Engineer: A threonine sits at the tip of a strand in this site, just before a glycine-leucine turn. The target is a SnoaL-like domain-containing protein from Actinomycetes: MTQASHKPDETAVSAALFAEIQQFYGRHMRAMDECRVEDWTGDFMHDAVFATNARPEPQHGRAEIAQNAEAAARQLQEKGILRRHCVTTLELQQATGLTLLAKTYALITKTVVGARSELEFVCTCEDVLVQHEGRWFIRHRQVYRDDLPKV

The starting binder is an antibody Fv: VH: QVQLVQSGAEVKKPGASVKVSCKASGYTFDTLVINWVRQATGQGLEWMGGMISNPDVAGYAQKFQGRVTMTTNTAISTAYMELSSLRSEDTAVYYCVRFATPSDSGGSGTVNEPWGQGTLVTVSS VL: QSVLTQPPSASGTPGQRVTISCSGSSSNIGIAYVSWYQQLPGTAPKLLIYSNNKRPSGVPDRFSGSKSGTSASLAIGGLQSEDEADYYCAAEDDSPDISYVFGGGTRLTVL

Backbone model:
Amino acid sequence: MTQASHKPDETAVSAALFAEIQQFYGRHMRAMDECRVEDWTGDFMHDAVFATNARPEPQHGRAEIAQNAEAAARQLQEKGILRRHCVTTLELQQATGLTLLAKTYALITKTVVGARSELEFVCTCEDVLVQHEGRWFIRHRQVYRDDLPKV
Amino acid sequence: QVQLVQSGAEVKKPGASVKVSCKASGYTFDTLVINWVRQATGQGLEWMGGMISNPDVAGYAQKFQGRVTMTTNTAISTAYMELSSLRSEDTAVYYCVRFATPSDSGGSGTVNEPWGQGTLVTVSS
Amino acid sequence: QSVLTQPPSASGTPGQRVTISCSGSSSNIGIAYVSWYQQLPGTAPKLLIYSNNKRPSGVPDRFSGSKSGTSASLAIGGLQSEDEADYYCAAEDDSPDISYVFGGGTRLTVL
């Protein structure tokens, strides 16, 4: 039986691509945490879908996603709340040559200045990422908060 | 080994709709990536759209936007293509095709393999 | 109108080498892998070349593919009468969603 472990599997996600997506998520979530909503929103396709078990209906399109993110950022600032989205445990699957399925955990912390930092939410995130004009974009995001029912 | 078996031939009148099914066997993953390709008699291959199941994400060729809907039922490993407002020029053989990586282990590179046997849809008055 | 351009026909004699061109753009062949399909009369297409230049099991090594820039080529060496078929190139296209494009097809005649 020939040992295939001596060659990279031509269908495997390359180490370079994995690192590229890791950096994408780093930039993406830092933008949200620093309230740079336009930068964060720019990572979504114009017709992207963002679904979560914390909302009754998915958000459709970049404009709705941006509007909700701006409202959420404003509320956090008004309450003096610092959030950090610690995205980890990246698992990638190549769906097509230009489309990736990305699964991550998100550990979301909450801090008010002068108080102890707390783990606020643990989420799973399932993204469909599309490569377009040399960049990666989120075409579909599904988030599940562990503290809520998945339905 | 993956096989795709399509529903039988259909005869439709102009203005009607058709829904073609494509059942995958030998499929062991939750995710199914299916393309739909048609071919009119004596013509070339025409990509209509493709779909990733779980989550359901579809891309449609601009020519078919607004007339085509692609769905899946992952519990029975079946993909569907529905084409509405049929015209005589929609007479063609419709293929479902797995959009796969060469080894089914994830990675770079994709191919259309295997192909379903084809479904003839005839639109005539 | 196909997005990828192929000559509508090609011909050769047994034993000769024939090439079939496929011209695309920076939004498809320039960034994506090219596949080639063979279609015999009355049958579904069959994968012939994937990942620009690789052959699936069962495809003879006289079939070869290549890609340069925004163009691809299929070469058939040692032409045989059973090679008479339609040949299509295909690639993913740079689109906000799943998008795929085929060439218009080349009918190969073995003289």

Analyst: Every structure and binding effect here comes from computation rather than measurement. Numbering is sequential along each chain. Binder residues are marked VH or VL, and the rest are the target's.

Engineer: Each mutant builds on the incumbent, the best design so far. Is binding worse or better with VH S108L?

Analyst: Far worse, by prediction. The serine only grazes Q94, yet with leucine no reliable pose emerges. So slight a contact doesn't explain the loss.

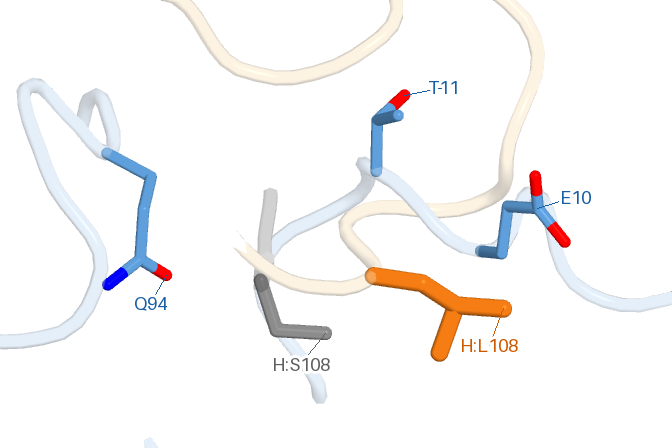
VH S108L overlaid on the earlier pose near E10, T11 and Q94, with the old side chain gray, the new one orange and target residues blue. In every panel, a dashed line is a polar contact in that particular model; the text counts only contacts that most of the models share.

Engineer: Could VH P102E + VH G107D + VL E92S cost the binder some grip?

Analyst: Yes, the predicted grip loosens sharply, leaving no dependable pose. VL E92 hydrogen-bonds to T96 and the backbone of G97 and L98, which serine may be too short to reach. The VH positions make little contact, but their new charges could also matter.

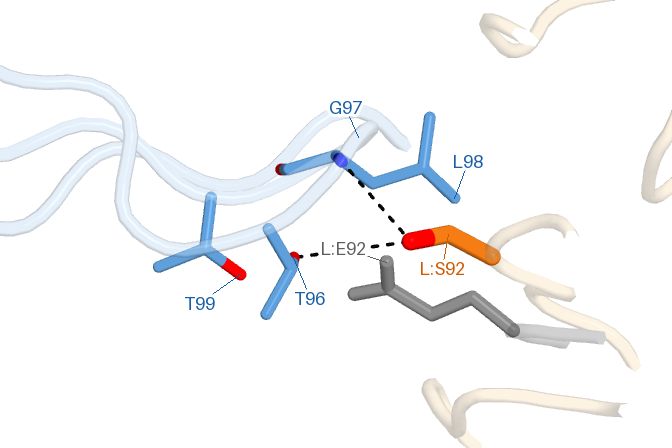
VL E92S beside target T96, G97, L98 and T99.

Engineer: Does the antibody bind better with VH P55F + VH T110D?

Analyst: Yes, modelled binding improves, making this the incumbent. The proline lay against V128 and H140, while phenylalanine covers L101, E126 and V128, plausibly suiting that largely nonpolar patch. The aspartate gives up threonine's contact with T96. The pose shifts, bringing VH V33 onto A95 and T96, and neither mutation earns sole credit.

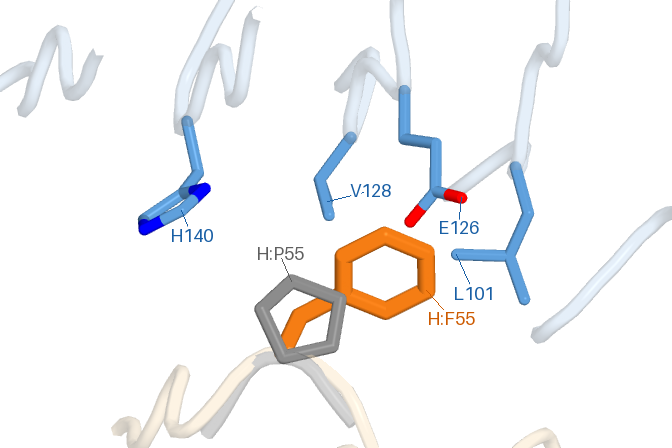
VH P55F with target L101, E126, V128 and H140.

Engineer: Would VH T101M + VH S108W be worth keeping?

Analyst: No, predicted binding declines. Methionine extends threonine's T96 contact to E10, T11, Q94 and A95, while tryptophan trades serine's P8 contact for a brush with D9. The binder shifts and VH T31 loses its packing against Q93 and L101, so the added bulk may cost contacts elsewhere.

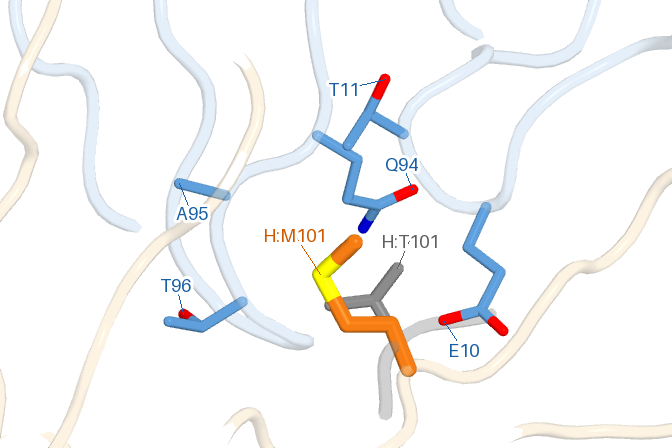
VH T101M among target E10, T11, Q94, A95 and T96.

Engineer: Predict which way VH V33P + VH S103A + VL D94T shifts affinity.

Analyst: Steeply downward in the model, with no trustworthy pose. In the incumbent, VH V33 rests on A95 and T96, VH S103 hydrogen-bonds to Q94, and VL D94 bonds to H132 and the E133 backbone. All change together, so the blame can't be assigned.

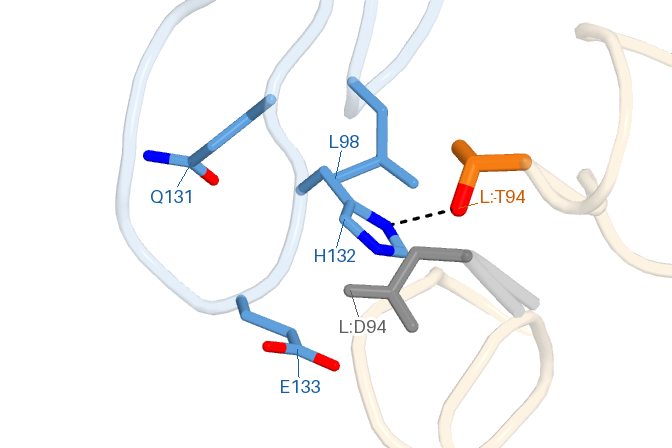
VL D94T near target L98, Q131, H132 and E133.

Engineer: Is binding worse or better with VH T101N + VH S103I + VH D104N?

Analyst: Predicted to be much worse, and the pose is unresolved. VH T101 normally meets T96, while VH D104 only skims E10 and T11. Isoleucine lacks the hydroxyl of VH S103, so losing the Q94 bond is one possible cause.

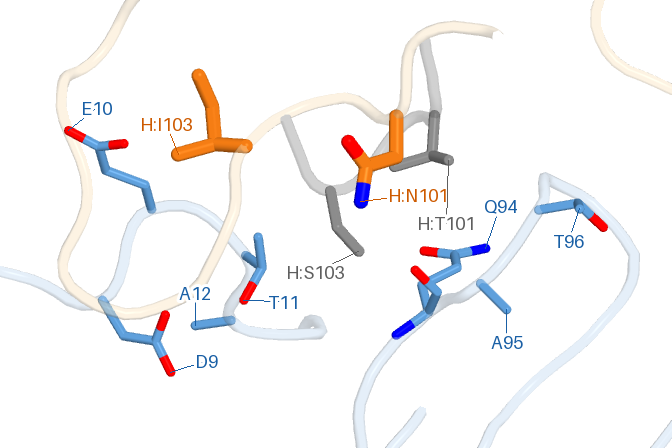
VH S103I + VH T101N overlaid on the earlier pose near target E10, T11, Q94 and T96.

Engineer: Could VH S108W + VL E92N weaken the grip?

Analyst: Yes, the computed grip loosens greatly, and no clear pose remains. Asparagine is shorter than glutamate and uncharged, so it may fail to hold the turn from T96 to L98. The tryptophan, replacing a serine against P8, may contribute.

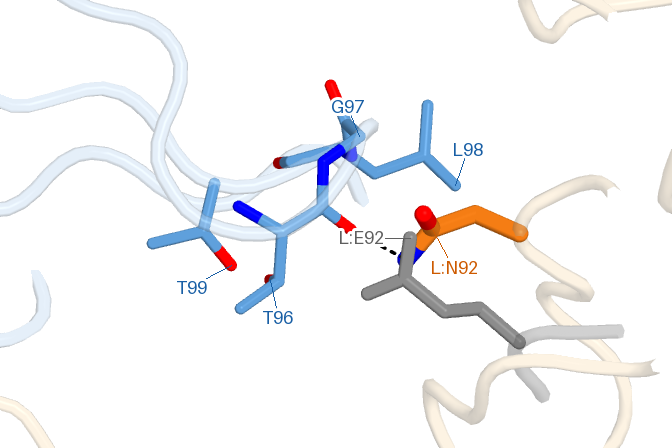
VL E92N beside target T96, G97, L98 and T99.

Engineer: Does VH S103Y + VL I98W bind better?

Analyst: No, far worse by prediction. The serine touches T11 and bonds to Q94, and the isoleucine lies against L98 and V130. Large rings may not fit there, though the mutant gives no reliable pose to check.

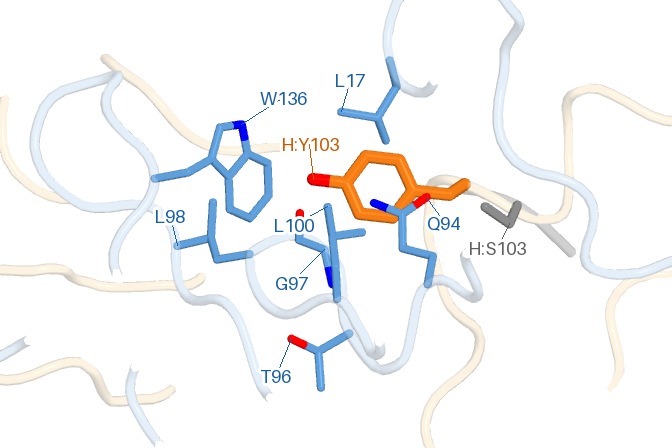
VH S103Y overlaid on the earlier pose near target Q94, T96, G97 and L98.

Engineer: If VL E92I were adopted, would it be worth keeping?

Analyst: No, expected binding falls steeply, with no credible pose. This mutant isolates the glutamate. A carboxylate can accept hydrogen bonds from the T96 hydroxyl and the turn's backbone amides, and isoleucine's side chain cannot. A need for that reach and chemistry would also fit the serine and asparagine mutants.

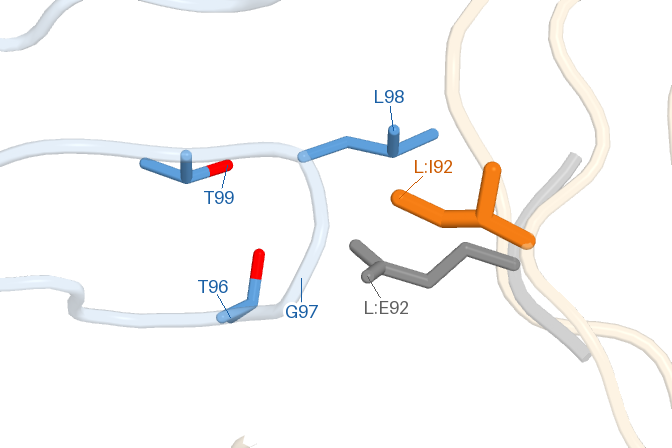
VL E92I overlaid on the earlier pose beside target T96, G97, L98 and T99.

Engineer: Which way does VH P102L move affinity?

Analyst: Far downward, the model says, and the pose becomes uncertain. In this incumbent the proline nestles against Q94 and G97. Its ring restricts the backbone, so it may also hold CDR-H3 in a shape that leucine doesn't maintain.

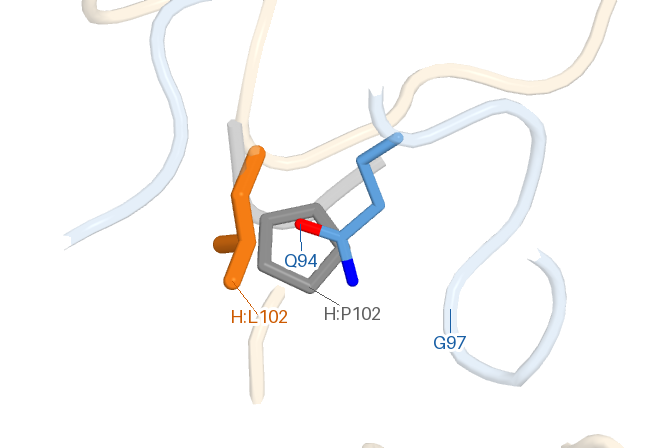
VH P102L overlaid on the earlier pose beside target Q94 and G97.

Engineer: Is binding worse or better with VH Y27R + VH T31F + VH I52V?

Analyst: Worse, as computed. Phenylalanine keeps Q93 and L101 and reaches K103, but forfeits threonine's hydrogen bond to Q93. Valine retains L101 and loses isoleucine's V128 contact. VH position 27 has no lasting contact either way. Either loss could matter.

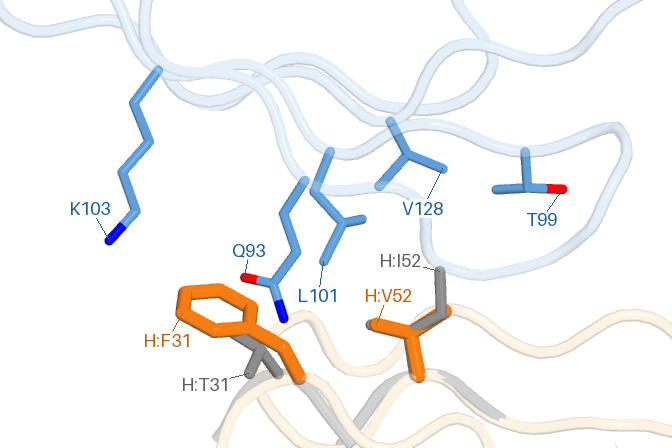
VH T31F + VH I52V with target Q93, L101, K103 and V128.

Engineer: Could VH V57I cost some grip?

Analyst: No, the predicted grip stays about as before, and the incumbent stands. Valine touches H140, and isoleucine adds V128 and R139. The site appears to have room for the extra methyl group without rewarding it.

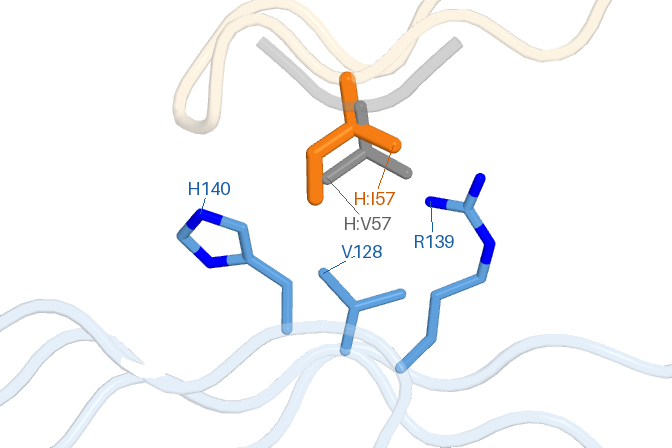
VH V57I against target V128, R139 and H140.

Engineer: Does the antibody bind better with VL A32S?

Analyst: Yes, predicted binding is better, and this becomes the incumbent. Both side chains rest on L98, and the hydroxyl makes no evident bond to the target, so the benefit may be indirect. VL Y33 gains G97, VL P96 gains M45 and VL D97 forms a salt bridge with R139, although VL I98 leaves L98 and V130.

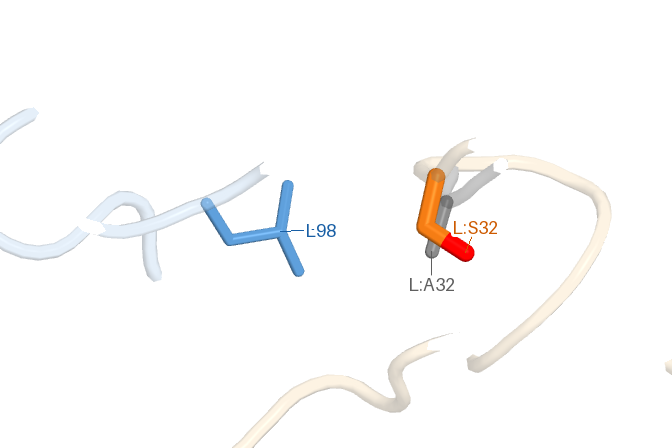
VL A32S next to target L98.

Engineer: Would VH F55I + VL S95H be worth keeping?

Analyst: No, modelled binding declines. Isoleucine holds V128 but loses the ring's contact with L101, while VL position 95 only brushes H132 either way. The pose shifts, taking VH V33 and VH T101 off T96. The missing ring is a plausible cause, though it isn't isolated.

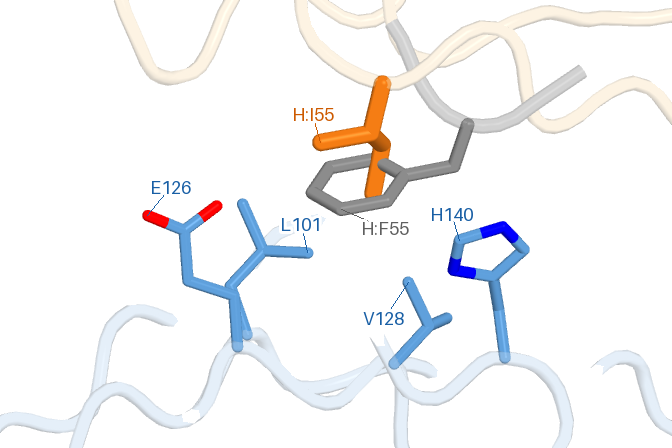
VH F55I with target L101, E126, V128 and H140.

Engineer: Predict the direction for VH T31I + VH V57I + VL D93E.

Analyst: Upward; predicted affinity rises, and the incumbent takes all three. VH I31 gives up threonine's Q93 hydrogen bond but adds A95 to its packing against Q93 and L101. VH I57 settles against V128 and R139, while VL position 93 still only grazes L98. Elsewhere, VH D30 gains a salt bridge to K103, and VH F29 and VH S103 engage E10. VH V57I alone looked neutral earlier, which hints at the other mutations or the combination.

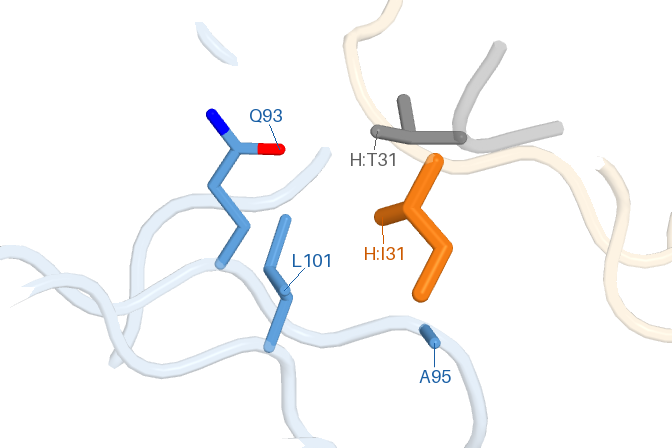
VH T31I against target Q93, A95 and L101.

Engineer: Is binding worse or better with VH I52V + VL D94H + VL P96W?

Analyst: Far worse in the prediction. Histidine still bonds to H132 but loses aspartate's bond to the E133 backbone. Tryptophan keeps proline's M45 contact and drops H132. VH position 52 stays marginal, and the VH D30 bridge to K103 breaks. The damage may be shared.

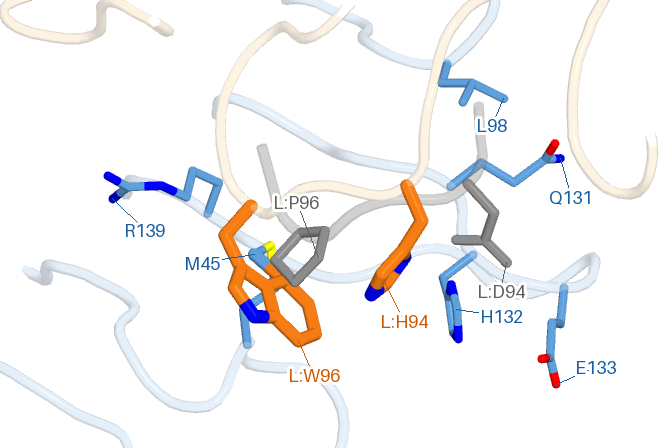
VL D94H + VL P96W near target M45, H132, E133 and R139.

Engineer: Could VL Y100D loosen the grip?

Analyst: Yes, the modelled grip weakens greatly. Tyrosine only skims T96, and aspartate makes no stable contact. Yet the pose shifts, with VH P102 leaving Q94 and G97 as VH F99 and VH D110 move onto T96. The tyrosine may support the neighbouring loops from within the antibody.

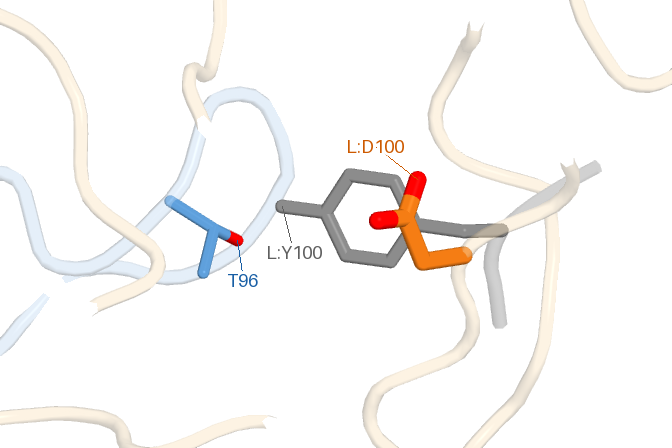
VL Y100D near target T96.

Engineer: Which design is best overall?

Analyst: The one carrying VH T31I + VH P55F + VH V57I + VH T110D + VL A32S + VL D93E. It is predicted to bind far better than the start, with a confidently modelled interface: VH: QVQLVQSGAEVKKPGASVKVSCKASGYTFDILVINWVRQATGQGLEWMGGMISNFDIAGYAQKFQGRVTMTTNTAISTAYMELSSLRSEDTAVYYCVRFATPSDSGGSGDVNEPWGQGTLVTVSS VL: QSVLTQPPSASGTPGQRVTISCSGSSSNIGISYVSWYQQLPGTAPKLLIYSNNKRPSGVPDRFSGSKSGTSASLAIGGLQSEDEADYYCAAEEDSPDISYVFGGGTRLTVL

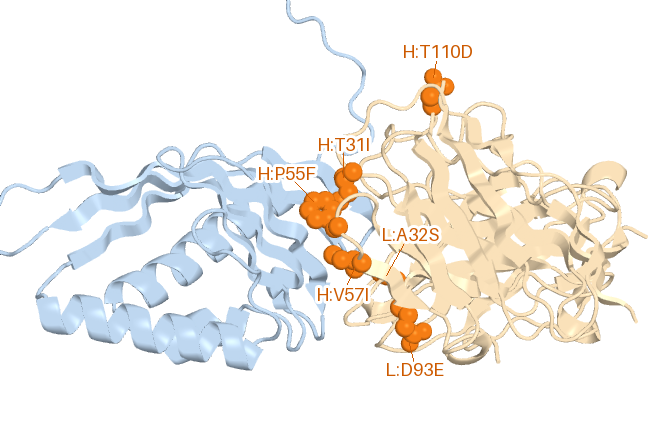
The final complex, with the target pale blue, the binder pale orange and side chains that differ from the start as orange spheres.

Engineer: What does this target want from a binder?

Analyst: The predictions favor glutamate at VL 92, hydrogen-bonded to the turn from T96 to L98, with proline at VH 102, serine at VL 32 and tyrosine at VL 100 around it. Single mutations support each of those choices.

Less directly, they favor nonpolar cover over A95, L101 and V128, from isoleucine at VH 31 and phenylalanine at VH 55, with valine or isoleucine at VH 57. Around that patch, the best model places aspartates at VH 30 for K103, VL 97 for R139, and VL 94 for H132 and E133, plus a small hydrogen-bonding serine at VH 103.

They argue against replacing VL E92, adding bulk along CDR-H3, or assuming that a residue with little target contact is free to change.